The target is a restriction endonuclease type IV Mrr domain-containing protein from Nocardiopsis.

Target sequence: MTELTQAPSGHPTPPVLKMIEALSTECGTRLSPHRFTLPGGVRVGIDGADRDPPRVLVQATRASGRVKSAHRNKVIADAFKLAWLRDSHFPDATLILALSPDLSPLLSQGSWLSAALEQRRIQAILVDDRGGSTPHDIPP

Starting minibinder: SKDLKKLLEKFGGKLFPFGLFEGEKYRLLYAILFLIMSGIIKTKEDFEKIFEEMKKELKDDDDDHEEEYKAIEELKKEYFQ

All structures and outcomes here are computed predictions, assessed at the binding interface, rather than measurements.

## Mutant 1

In L8N+E22K+R27S+A31S, helix 1's L8 grazes target F80 and W84, loop residue E22 hydrogen-bonds to target G45, and helix 2's R27 and A31 touch target K74, A77 and I76. Provided these mutations are present, the binder's predicted hold loosens sharply. N8 and K22 make no lasting contact, and S27 shifts to target N73, whose backbone S31 hydrogen-bonds. That bond apparently cannot repay the losses.

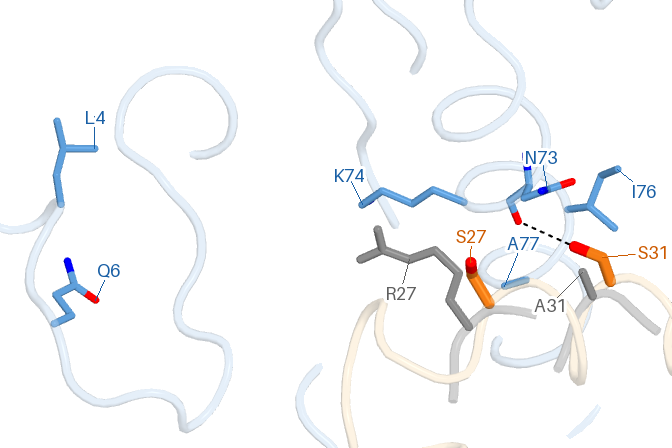
R27S and A31S near target N73, K74, I76 and A77, with old side chains gray, new ones orange and target residues blue. Each close-up shows one of several predicted models, with close polar atoms joined by dashes; some don't hold up in repeat predictions, and the text doesn't count them.

## Mutant 2

R27D+M54F changes the starting design's R27, against target K74 and A77, and helix 3's M54, which brushes target N73. With both, the target is predicted to find the binder a tighter partner. D27 keeps arginine's contacts and adds N73, while F54 rests on target R72. An acid plausibly suits this basic patch, though neither mutation is isolated. This becomes the template.

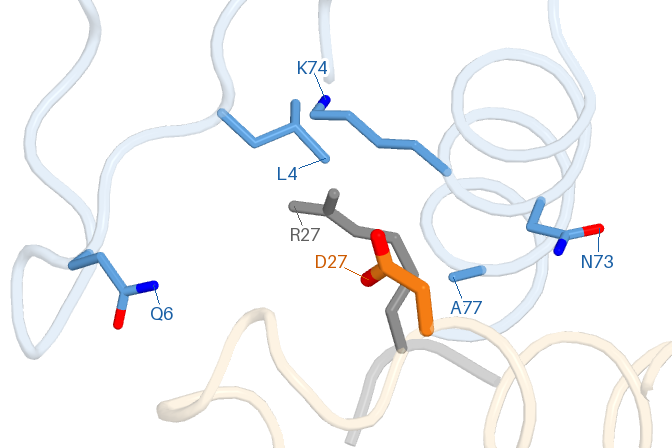
R27D beside target N73, K74 and A77.

## Mutant 3

E22V+E57R replaces E22, now against target S9, and helix 3's E57, salt-bridged to target R72. The binder is expected to bind far less tightly. The pose shifts, V22 lands on target K74, A77, D78 and K81, and binder F21 leaves target F80, K81 and W84. R57 puts positive charge beside R72, a likely penalty.

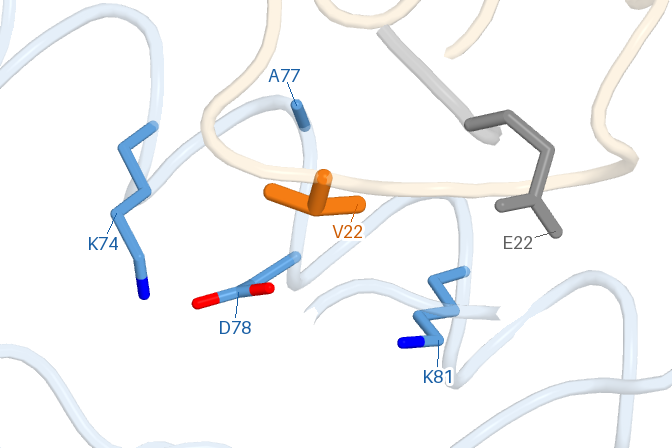
E22V near target K74, A77, D78 and K81, with the old binder overlaid on the new pose.

## Mutant 4

L8G+F21M+E22D+E57H alters the same two glutamates, plus L8 and loop residue F21, which both contact target F80 and W84. The predicted hold loosens greatly. In a shifted pose, G8 scarcely reaches the aromatics, M21 disengages, D22 nears the like-charged target D78, and H57 forms no salt bridge. Lost hydrophobic cover and charge pairing probably both matter.

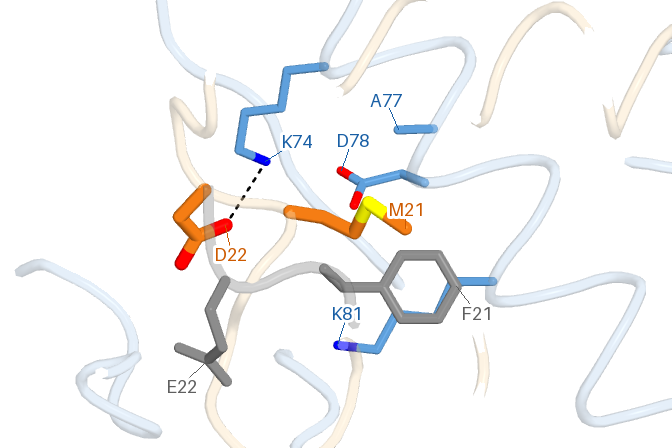
E22D and F21M with target K74, A77, D78 and K81, the old binder overlaid on the new pose.

## Mutant 5

E53F+E74K changes residues in helices 3 and 4 that have no stable target contact. The target should find this an essentially unchanged partner, as modelled. F53 only skims target R72 and binder K74 stays clear, which fits the lack of effect. The template is kept.

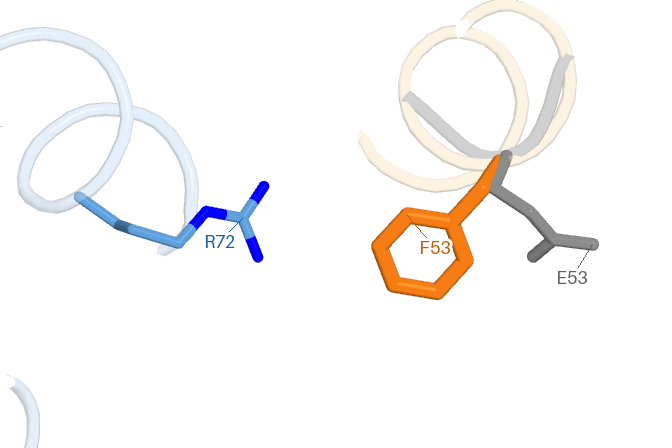
E53F beside target R72.

## Mutant 6

L8I+E57Y again replaces the leucine on target F80 and W84 and the glutamate paired with target R72. The binder is expected to bind much less tightly. I8 preserves leucine's contacts, while Y57 lies against R72 and makes a backbone hydrogen bond to target S69. The missing salt bridge, shared with mutants 3 and 4, is the likelier cause.

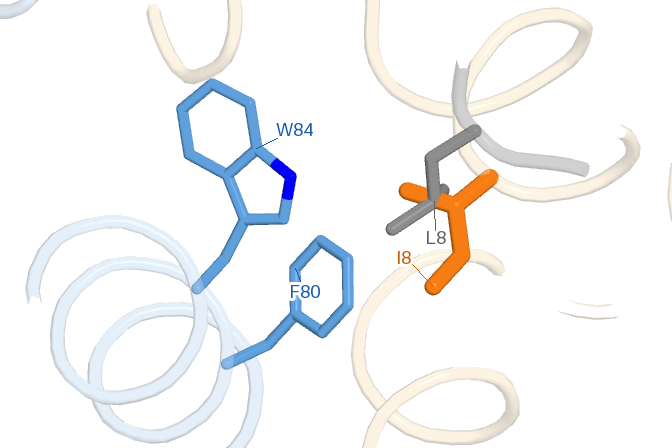
L8I against target F80 and W84.

## Mutant 7

In G12L+E22D+E53F+D63E, only E22 starts with a steady contact, on target S9; helix 1's G12, E53 and loop residue D63 have none. With these present, the predicted hold tightens. L12 reaches target F80, whereas D22 and F53 merely graze the target and E63 stays away. Extra hydrophobic cover on F80 is the most plausible gain, although it is not tested alone. All four mutations enter the template.

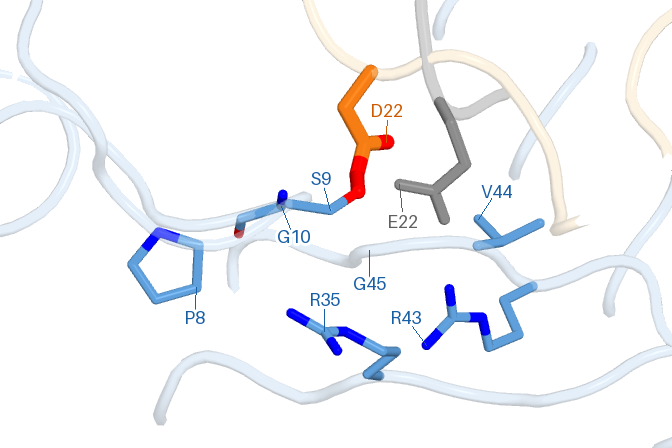
E22D near target S9, G10 and G45.

## Mutant 8

K6E+K76E reverses two binder charges, in helices 1 and 4, away from the interface. The target is predicted to find it much the same partner. Neither glutamate engages the target, so these charges seem unimportant. The template stays.

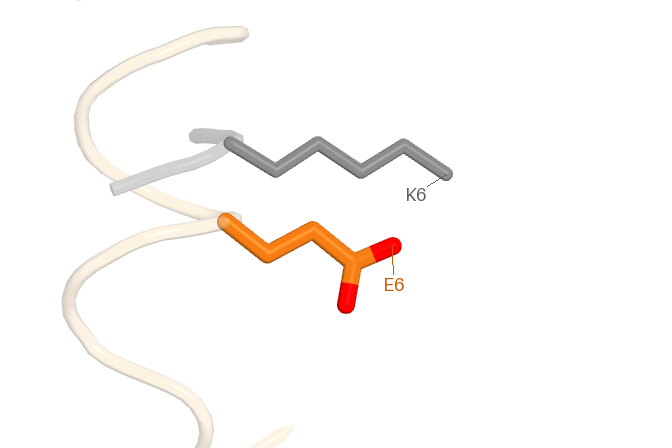
K6E, with no target residue close enough to draw.

## Mutant 9

L20I+D22Y+M37Y+F53D replaces loop residue L20, which touches target W84 and shares a backbone hydrogen bond with target R43, and helix 2's M37, on target F80, A83 and R120. D22 and F53 are marginal contacts. Binding is expected to be far weaker. Y22 meets target G10 and Y37 hydrogen-bonds to target D87, but Y37 leaves F80, and I20 and D53 lose touch. Losing the loop's anchor and some F80 cover may outweigh the additions.

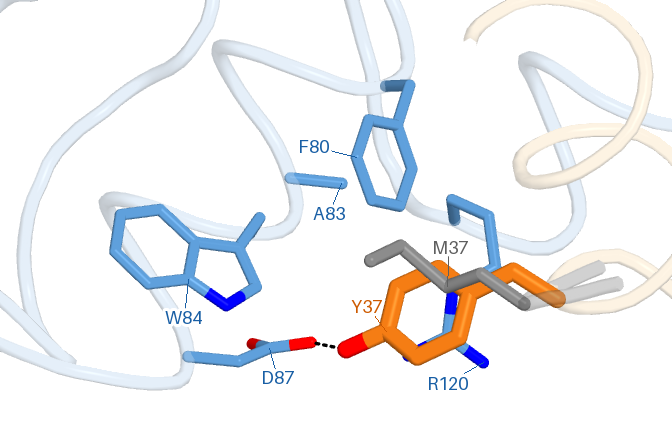
M37Y among target F80, A83, W84, D87 and R120.

## Mutant 10

D27S+L35V changes two helix 2 residues: D27, on target K74 and A77, and L35, on target W112. The modelled hold loosens sharply. S27 moves to target N73, as in mutant 1. V35 hardly reaches W112, and binder I40 loses it too. Both replacements are probably too short for their partners.

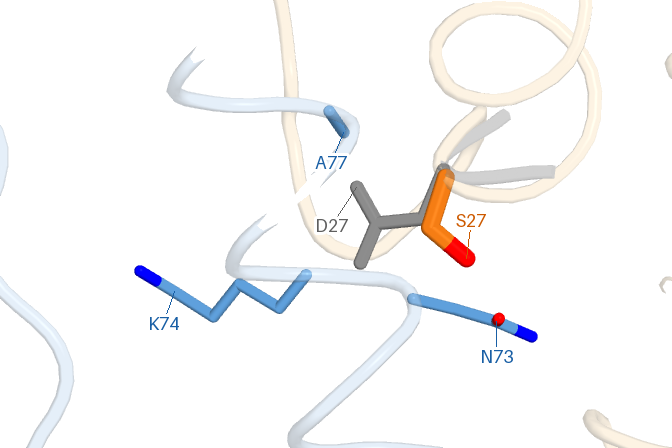
D27S near target N73, K74 and A77.

## Mutant 11

E9R+G19L changes helix 1's E9, which brushes target P39, and loop residue G19, which brushes target V42 and R43. The target is predicted to find this a looser partner. Neither new residue holds a contact. Such faint losses explain little, though the loop may need glycine's flexibility.

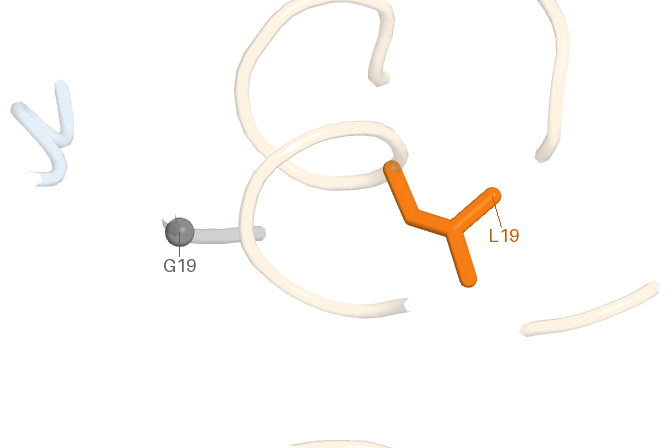
G19L, with the old binder overlaid on the new pose and no target residue near enough to draw.

## Mutant 12

A31S+F54M replaces A31, on target I76, and F54, now only skimming target R72 and N73. The binder is expected to bind less tightly. S31 keeps I76 and again hydrogen-bonds to the N73 backbone, M54 stays marginal, and binder Y30 loses target K81. The contacts give no clear cause, though a hydroxyl beside I76 may be costly to bury.

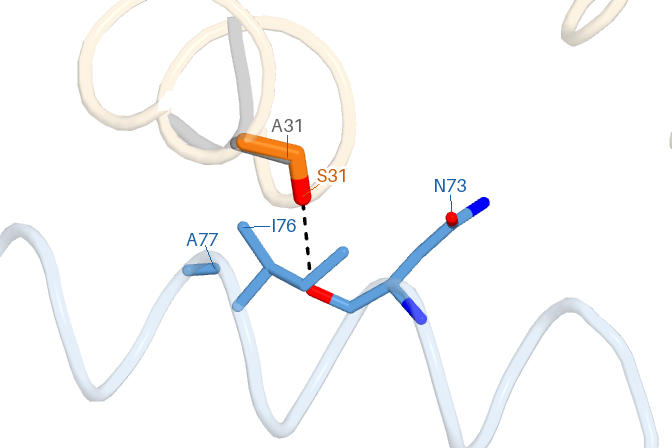
A31S beside target N73, I76 and A77.

## Mutant 13

L20W+F34V changes the loop anchor L20 and helix 2's F34, which nestles among target I76, A79, F80, A116, L117, R120 and I122. The predicted hold loosens drastically, and no reliable binding pose emerges. Valine presumably leaves this largely hydrophobic pocket underfilled, and tryptophan may also disturb the loop.

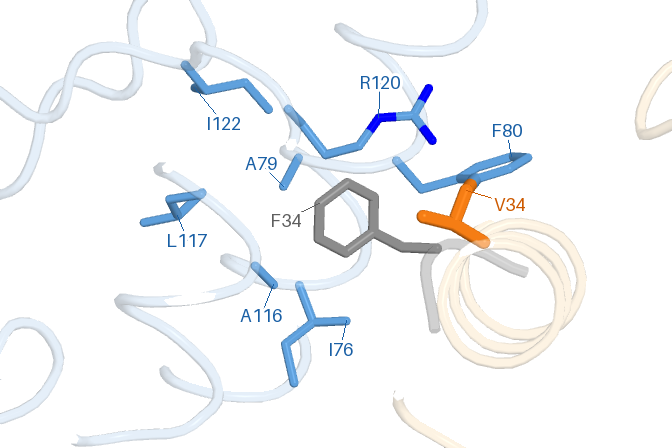
F34V with target I76, A79, F80, A116, L117, R120 and I122.

## Mutant 14

L20N+F53W replaces L20, on target R43 and W84, and F53, at the edge of target R72. The target should find this a looser partner, by prediction. W53 leans on R72, but N20 loses both W84 and the backbone bond. Leucine's side chain may be what positions the backbone for that bond.

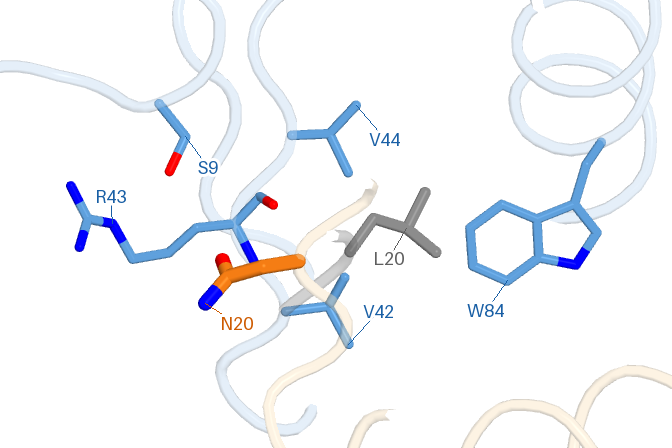
L20N near target S9, R43 and W84.

## Mutant 15

D22M+Y30F+S38A+F53H changes helix 2's Y30, on target A77, F80 and K81, and three fringe residues: D22, F53, and S38 near target A116, Q119 and R120. The binder is expected to bind about as tightly. F30 retains A77 and F80, M22 and A38 remain peripheral, and H53 loses contact. The ring at 30 seems to matter more than its hydroxyl. The template is unchanged.

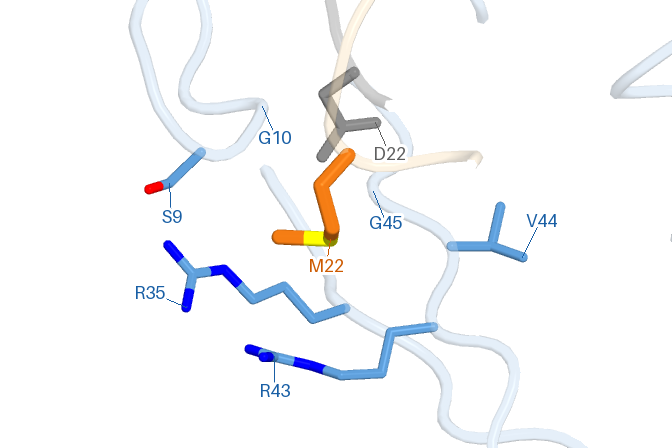
D22M near target S9, G10, V44 and G45.

## Mutant 16

L20H+M37L+I40L+F54W alters L20 on target R43 and W84, M37 on target F80, A83 and R120, loop residue I40 on target W112, and the marginal F54. The predicted hold loosens. L40 keeps W112 and W54 gains target R72 and I76, but H20 loses its anchoring and L37 retains only R120. Those losses probably dominate.

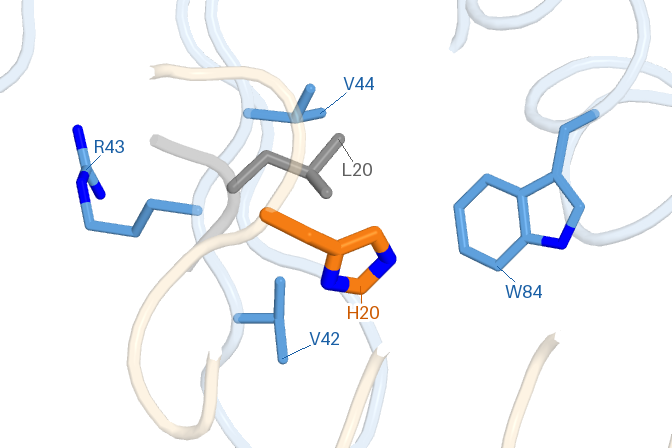
L20H near target V42, R43 and W84.

## Mutant 17

L12G+D22K+A31L+L33Y replaces L12 and helix 2's L33, both on target F80, A31 on target I76, and the peripheral D22. The target is predicted to find this a far looser partner, with no dependable pose. Removing L12 while enlarging two interface residues may spoil the fit, but the effects cannot be separated.

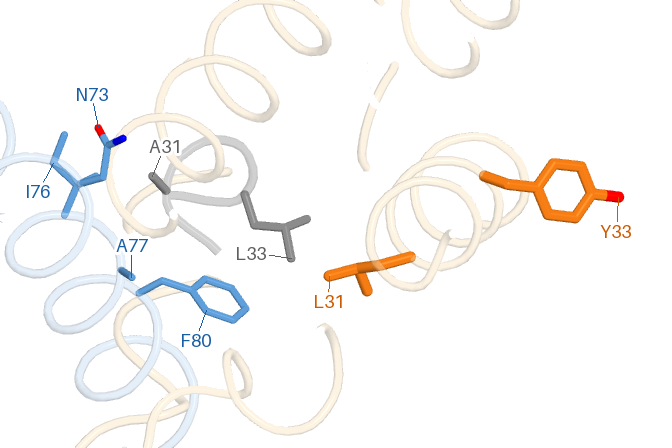
L33Y and A31L near target I76, A77 and F80, with the mutant overlaid on the template's pose.

## The design and its interface

The best design is mutant 7, carrying G12L+E22D+R27D+E53F+M54F+D63E. It has a confidently modelled interface and is predicted to bind more tightly than the start.

Final sequence: SKDLKKLLEKFLGKLFPFGLFDGEKYDLLYAILFLIMSGIIKTKEDFEKIFEFFKKELKDDDEDHEEEYKAIEELKKEYFQ

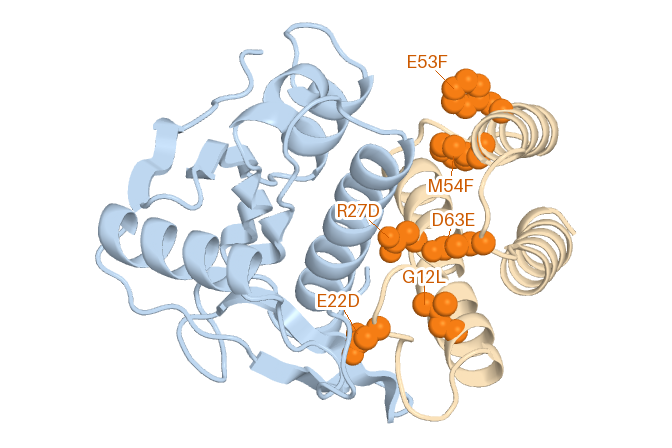
The final complex, target pale blue and binder pale orange, with side chains that differ from the start as orange spheres.

The predictions favor hydrophobic cover around target F80, supplied by binder L8, L12, L33, M37 and a ring at 30. They favor phenylalanine at 34 in the neighboring pocket, alanine at 31 against target I76, and L35 and I40 on target W112. In the loop, leucine at 20 is preferred, touching target W84 and holding the backbone against target R43. Acids suit the basic patch, with D27 by target K74 and E57 paired with target R72.

Binder positions 6, 74 and 76 appear tolerant, as do 22, 38 and 53 for some replacements. Since mutations always come in groups, individual preferences remain inferences. The predictions argue against replacing L20 or E57, shrinking F34 or L35, putting serine at 27 or 31, and trading hydrophobic packing for an extra hydrogen bond.